Interviewer: The starting design is an antibody Fv against NAD kinase from Syntrophomonas wolfei.

Target: MKIILVNNRFKENTEKKAQEIAGQLSALNVEVIIDNGLDEPYAGTVDFIMVLGGDGTMLRAARRYGQRAIPVLGVNMGTVGFLSNIEINELAEYLPLILREEYSLEARMMLEVAVFQQQSLLTRVFCLNELLLRSNSPRMLSFALEISGQKLEPYRGDGLIVSTTTGSTAYSLSAGGPIADPQLDAFIVTPVASHIINKRPLVVSPEREISLHLLEEREAIIGIDGQIKMDFGAENRVLIKRAPHPLLMVNLKAKPFFTSIDRSLQRQ

Starting design: VH: EVQLVQSGAEVKKPGASVKVSCKASGYTFTDYAIHWVRQAPGQGLEWIGGINTYTGDTTYRRKFQGRVTMTADTSTSTVYMELSSLRSEDTAVYYCARDEAYYDWLSGTFDYWGQGTLVTVSS VL: DVQVTQSPSSLSASVGDRVTITCRSSQSLVYDEGNTYLSWYLHKPGKAPQLLIYDVSNRFSGVPDRFSGSGSGTDFTLTISSLQPEDFATYYCLQATHFPLTFGQGTKVEIK

Structure prediction before any mutation:
Amino acid sequence: MKIILVNNRFKENTEKKAQEIAGQLSALNVEVIIDNGLDEPYAGTVDFIMVLGGDGTMLRAARRYGQRAIPVLGVNMGTVGFLSNIEINELAEYLPLILREEYSLEARMMLEVAVFQQQSLLTRVFCLNELLLRSNSPRMLSFALEISGQKLEPYRGDGLIVSTTTGSTAYSLSAGGPIADPQLDAFIVTPVASHIINKRPLVVSPEREISLHLLEEREAIIGIDGQIKMDFGAENRVLIKRAPHPLLMVNLKAKPFFTSIDRSLQRQ
Amino acid sequence: EVQLVQSGAEVKKPGASVKVSCKASGYTFTDYAIHWVRQAPGQGLEWIGGINTYTGDTTYRRKFQGRVTMTADTSTSTVYMELSSLRSEDTAVYYCARDEAYYDWLSGTFDYWGQGTLVTVSS
Amino acid sequence: DVQVTQSPSSLSASVGDRVTITCRSSQSLVYDEGNTYLSWYLHKPGKAPQLLIYDVSNRFSGVPDRFSGSGSGTDFTLTISSLQPEDFATYYCLQATHFPLTFGQGTKVEIK
Repeated sequence: MKIILVNNRFKENTEKKAQEIAGQLSALNVEVIIDNGLDEPYAGTVDFIMVLGGDGTMLRAARRYGQRAIPVLGVNMGTVGFLSNIEINELAEYLPLILREEYSLEARMMLEVAVFQQQSLLTRVFCLNELLLRSNSPRMLSFALEISGQKLEPYRGDGLIVSTTTGSTAYSLSAGGPIADPQLDAFIVTPVASHIINKRPLVVSPEREISLHLLEEREAIIGIDGQIKMDFGAENRVLIKRAPHPLLMVNLKAKPFFTSIDRSLQRQ
Repeated sequence: EVQLVQSGAEVKKPGASVKVSCKASGYTFTDYAIHWVRQAPGQGLEWIGGINTYTGDTTYRRKFQGRVTMTADTSTSTVYMELSSLRSEDTAVYYCARDEAYYDWLSGTFDYWGQGTLVTVSS
Repeated sequence: DVQVTQSPSSLSASVGDRVTITCRSSQSLVYDEGNTYLSWYLHKPGKAPQLLIYDVSNRFSGVPDRFSGSGSGTDFTLTISSLQPEDFATYYCLQATHFPLTFGQGTKVEIK
């Protein structure tokens, strides 16, 4: 059995802890690849991905490996987030179940994001939570949104979020979007500080194709899961679709989604 | 308009503790992490650590481990940095700074800074 | 810790001059998906530092066009194409790819 351990470069002692866990796994004849984001993604065949950290570390793992249909387990090393399943001190208890593949999988929709300059593809990325279009200056943006070729009335404001249901509890929520059950497949389109009162959040079929471009020259940024940043200008267009594969999240321990929302919302 | 406003200057004796506050306004407090950076007289900038205001997770530079504690109060949108067992070499201007990355991700890019708090440690 | 070394430690220049400051890291600063967490700050006495450049080459909102960043891997450059009187300051690079975060030692730019 071969496993990738994904860890966070900023977490205190993450390298030491990852090596400790790798040693425990090696004693059980498990081959371990450690991924701290400094090397290219491991290209070989693996059976399982273990994420050591919070939701941010899970987002990186999803972008790197989410299209490979490999089970991904979130292991919390701090405050419990929305994407972790077990605590680090429980790993030894659940390890036999992992090795015997005695767990369920929950599919989470991902976005496929293609950014163009004029007609040329610049990059294609996948994300678990959201794409953010935002102003990179004190000035508001004027931009066009198209959904499956249907042009909406122009937007004016600080930007726009196109989120998965998983991302509904993230930046989309802060911008006024709805909380969505992550078992649903949908796009959630949430305006950021819109000056047009009738621009409400939209819930859109995952079968739709979403396109964005600026209507005037402005400095803007495309953000992916709050971790990848790309300049975006009047010469650019972004196209968003449901990714070919969902993230396959491992479920070893019951984690009630709706109870978690109440606790997280009370932090505000 | 994003603002970080820090508490005023402090004078402390060696062995004491200091707690510096950093009050955020103009944005959703829990959306962005806060880091602390200091500058001792005649020295460059030195990163101390950071706190993810959403998760409560902290990370500290090793030399401060065990002496520094960072906390966040979401009800007042305020981060605190407490430095204990003060030494004369802890005399510095202490800055809070916002990490531009959203979520529990720490990019280490500091887009907005507090005005600084002079902490003087003398006998 | 990853060492980040700036050059020069100080310089004197006239208004209108082109100024370059280098930042060299002891390890590559390339991170996943091509991100390179190298940023540049301007710091004036009695004021807070100000972000100029992030991710090697991206100008922060409101930063004048005369500031530009370049480089890759371990070698990075901040360029001021035409120095202005308000550009008198100390400049710092910061690497955030590796824990712990480390600043360069600073480059003081003085107006002749």

How does it sit?

Designer: The structures and every shift in binding are computed predictions, unconfirmed by measurement. Numbering is sequential along each chain, and binder residues are marked VH or VL.

In CDR-H3, VH Y102, Y103 and W105 lie against a target surface that includes L59, A170, Y171 and Q227. In CDR-L1, VL Y31, D32 and E33 meet target R60, R64 and R63, respectively. Target F10 rests against VH L106 and VL L101.

Interviewer: Good or bad for binding: VH T59Y and A101S with VL D32S?

Designer: Neither, by prediction, so the start remains the parent, our running best. VL S32 replaces a salt bridge to target R64 with a hydrogen bond. VH Y59 trades a hydrogen bond to target F10's backbone for packing, and VH S101 stays peripheral.

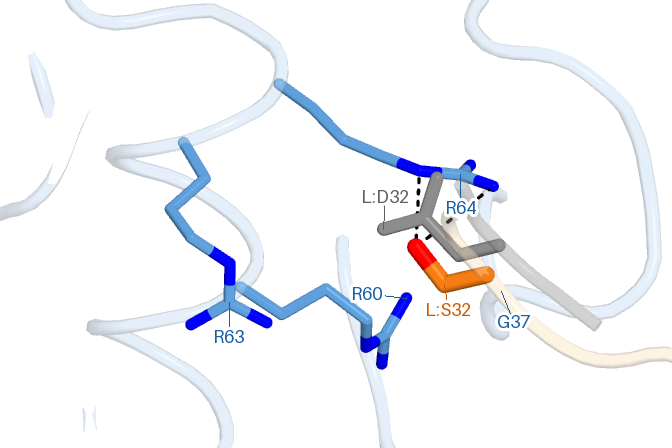
VL D32S beside target G37, R60 and R64, with the old side chain gray, the new one orange and target residues blue. These views use one predicted model apiece and draw its polar contacts as dashes; a bond that most other predictions lack is treated as absent in the text.

Interviewer: Would those same swaps plus VH W105Y and VL N35H hurt how the binder sticks?

Designer: No, they are predicted to help greatly, and all five enter the parent. VH Y105 gives up tryptophan's contact with target G56 but hydrogen-bonds to target Q227's backbone, while VL H35 loses asparagine's bond to that backbone. VH Y102 takes over bonding to target E130 from VH Y103 and also reaches target N129. The two added swaps presumably make the difference, though neither is isolated.

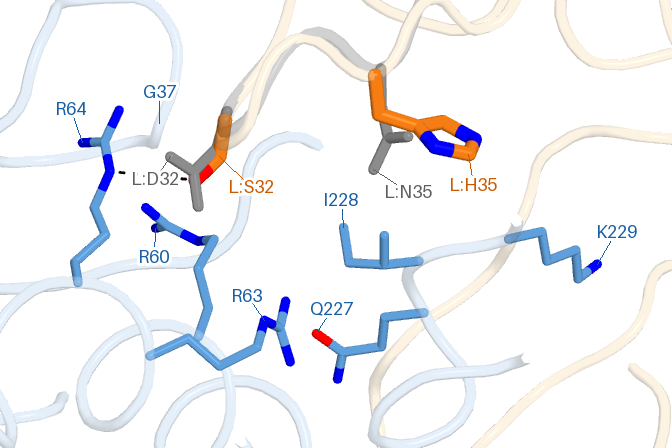
VL D32S and N35H near target G37, R60, R64 and Q227.

Interviewer: Predict the consequence of VH D99G and VL H35N for target engagement.

Designer: Probably no change, and the parent stays. VH position 99 has no lasting target contact either way, while VL N35 recovers its bond to target Q227's backbone. That suggests the histidine is dispensable and VH W105Y matters more to the earlier gain.

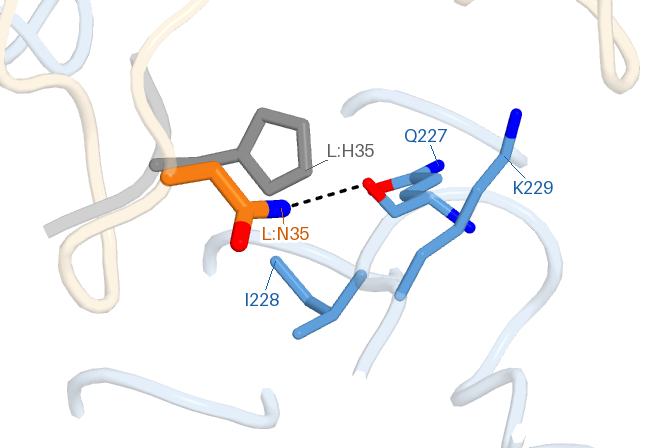
VL H35N beside target Q227, I228 and K229.

Interviewer: Is VL H35K alone good or bad?

Designer: Neither, as modelled, so it is dropped. Histidine skims target Q227 through K229, and lysine only grazes Q227, so there seems little to lose.

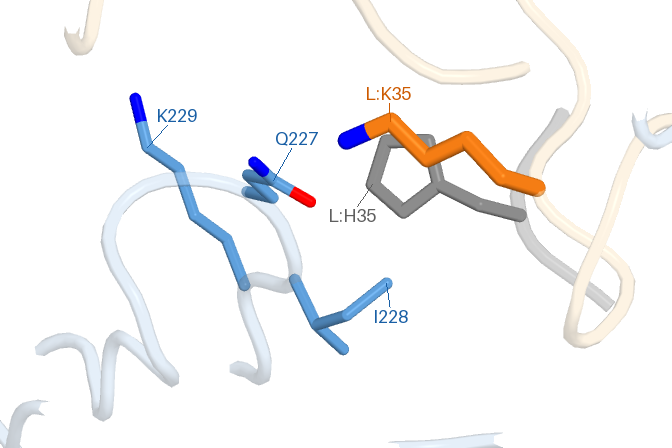
VL H35K beside target Q227, I228 and K229.

Interviewer: Would VH T55D and G56S with VL H35N hurt?

Designer: No, likely no real effect, and none is kept. VH D55 lies against target T79 as threonine does, VH S56 adds only a brush with target R267, and VL N35 again bonds to target Q227.

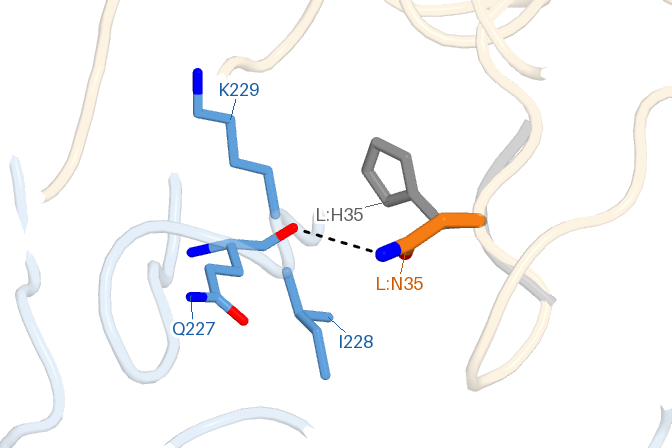
VL H35N with target Q227, I228 and K229.

Interviewer: What happens to engagement with VH H35N and T109Y plus VL H35N and N58T?

Designer: It probably gets slightly stronger, making this the new parent. VL N35 regains its bond to target Q227, though that accompanies no gain in earlier rounds. VH Y109 newly grazes target K229, VL T58 stays loosely near target D231, and VH position 35 has no steady contact before or after. The contacts single out no cause.

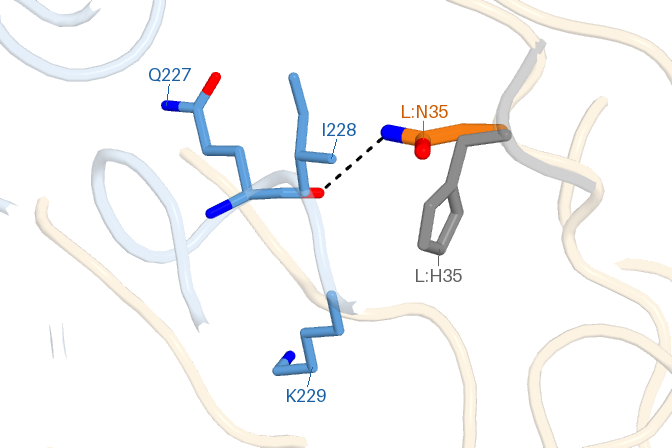
VL H35N next to target Q227, I228 and K229.

Interviewer: Good or bad: VH L106M with VL T58R?

Designer: Predicted to be neither, so the parent stands. Methionine keeps leucine's contact with target F10. The longer VL R58 reaches target K229 and forms a salt bridge with target D231. Elsewhere, VH D104 loses its bonds to target N8, which may offset that.

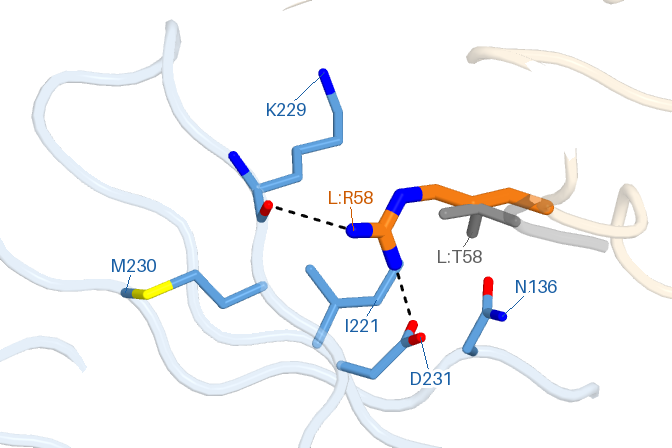
VL T58R near target N136, K229 and D231.

Interviewer: Would VH N35H and S101P loosen the binder's hold?

Designer: Yes, they are predicted to hurt, and both are discarded. Neither position holds the target before or after, so contacts don't explain it. Proline might constrain CDR-H3 awkwardly, or histidine might disturb the loop's support.

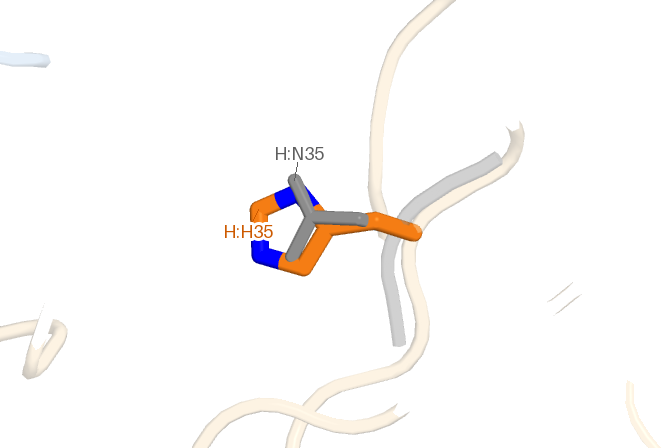
VH N35H, with no target residue near enough to show.

Interviewer: What do you predict for VH N35H with VL L101R?

Designer: Probably weaker engagement, so the parent stays. VL L101 rests on target F10, whereas arginine finds no stable partner. Losing a nonpolar contact with that ring plausibly costs something, but VH H35, still away from the target, may share the blame.

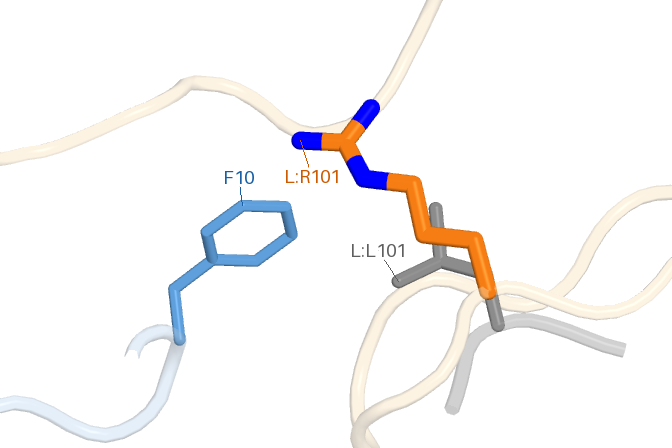
VL L101R and target F10.

Interviewer: Are VH N35H and S107T good or bad?

Designer: Slightly bad in the prediction, and neither is kept. VH S107 hydrogen-bonds to target K229, which the branched threonine merely brushes. Every round restoring VH H35 fares worse, hinting that asparagine helps indirectly, though another swap is always involved.

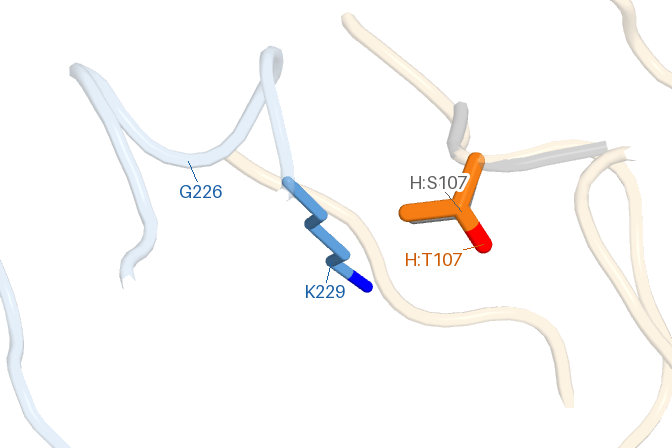
VH S107T beside target G226 and K229.

Interviewer: Would VH T30D with VL T58R hurt?

Designer: No, binding is expected to hold level, leaving the parent unchanged. VH D30, like threonine, only skims target R267. VL R58 again pairs with target D231, while VH L106 slips off target F10. A new salt bridge need not bring a net gain.

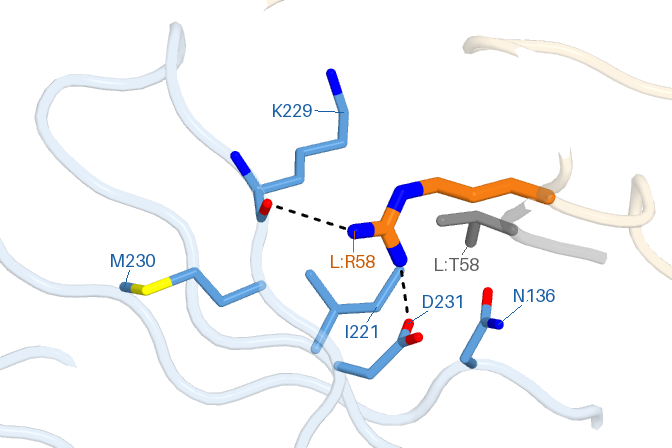
VL T58R with target I221, K229 and D231.

Interviewer: Predict the consequence of VH Y103F with VL N35S and T58R.

Designer: Probably slightly stronger engagement, and all three join the parent. VH F103 keeps tyrosine's contact with target D55 and adds target A170. The hydroxyl may be expendable now that VH Y102 bonds to target E130. VL S35 gives up the bond to target Q227, VL R58 pairs with target D231, and nearby VL D55 gains a salt bridge to target K229. No single swap can take the credit.

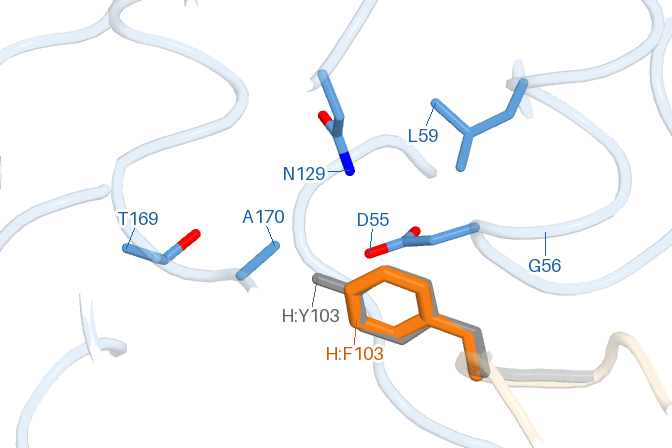
VH Y103F among target D55, G56, L59 and A170.

Interviewer: Good or bad for binding: VL A96Y?

Designer: Computed to be neither, so alanine stays. Where alanine grazes target F10, tyrosine bonds to target R9 through its backbone, which needs no ring. Meanwhile, VL Y54 and D55 lose hold of target K229, perhaps cancelling any benefit.

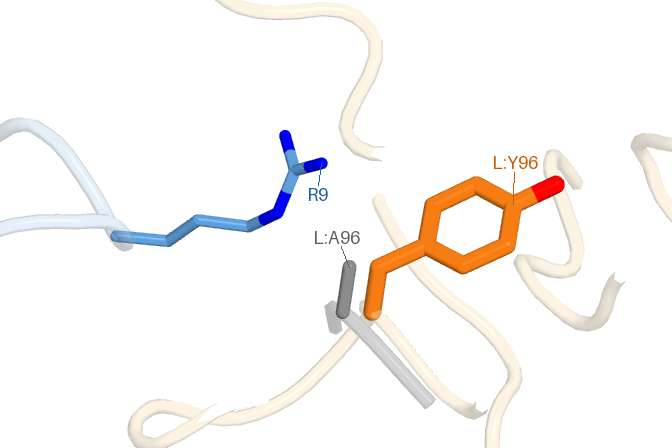
VL A96Y beside target R9.

Interviewer: Would VH F103N and Y109G hurt how it sticks?

Designer: Yes, they are predicted to, and the parent is retained. The small, polar VH N103 loses the ring's packing against target D55 and A170, and VH G109 loses a light touch on target K229. Neighboring VH Y102 also lets go of target L59, N129 and E130, so one or both rings may brace the loop.

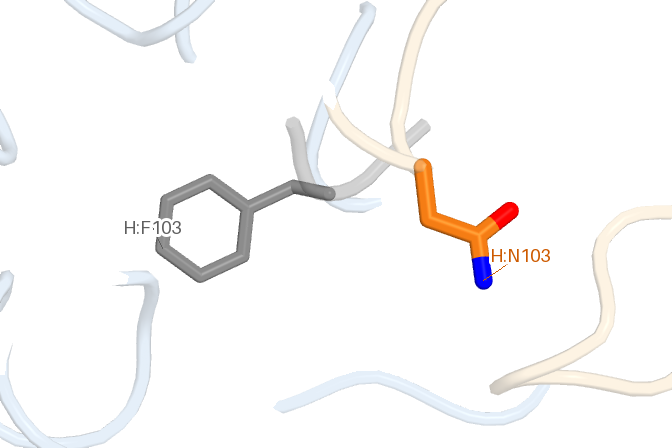
VH F103N, with the old binder overlaid on the new pose and no target residue near enough to show.

Interviewer: Which design comes out best overall?

Designer: The one carrying VH H35N, T59Y, A101S, Y103F, W105Y and T109Y with VL D32S, N35S and N58R. It is predicted to bind far better than the start, and its interface is modelled with confidence.

Final design: VH: EVQLVQSGAEVKKPGASVKVSCKASGYTFTDYAINWVRQAPGQGLEWIGGINTYTGDTYYRRKFQGRVTMTADTSTSTVYMELSSLRSEDTAVYYCARDESYFDYLSGYFDYWGQGTLVTVSS VL: DVQVTQSPSSLSASVGDRVTITCRSSQSLVYSEGSTYLSWYLHKPGKAPQLLIYDVSRRFSGVPDRFSGSGSGTDFTLTISSLQPEDFATYYCLQATHFPLTFGQGTKVEIK

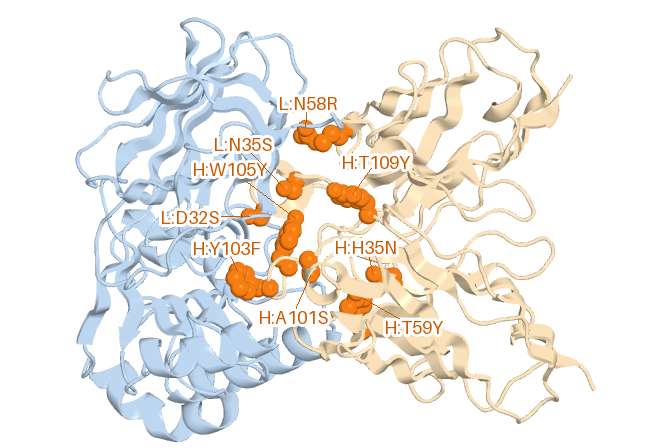
The final complex, with the target pale blue, the binder pale orange and side chains that differ from the start as orange spheres.

Interviewer: So what does this target want from a binder?

Designer: The predictions favor an aromatic CDR-H3, with hydroxyls where there are partners for them. VH Y102 bonds to target N129 and E130, VH Y105 bonds to target Q227's backbone, and a plain ring suffices at VH F103. Among them, VH D104 bonds to the target backbone at G54, G56 and T57.

Around that core, they favor polar or acidic side chains facing the target's arginines: VL Y31 at R60, VL S32 at R64 and VL E33 at R63. Opposite charges pair VH D57 with target K11, and VL D55, R58 and R59 with target K229, D231 and E219, respectively. VL position 35 tolerates several polar residues.

They disfavor stripping the rings from VH positions 103 and 109, and restoring VH H35 alongside VH P101, VH T107 or VL R101. Those swaps come in pairs, so the warning is firmest for the combinations.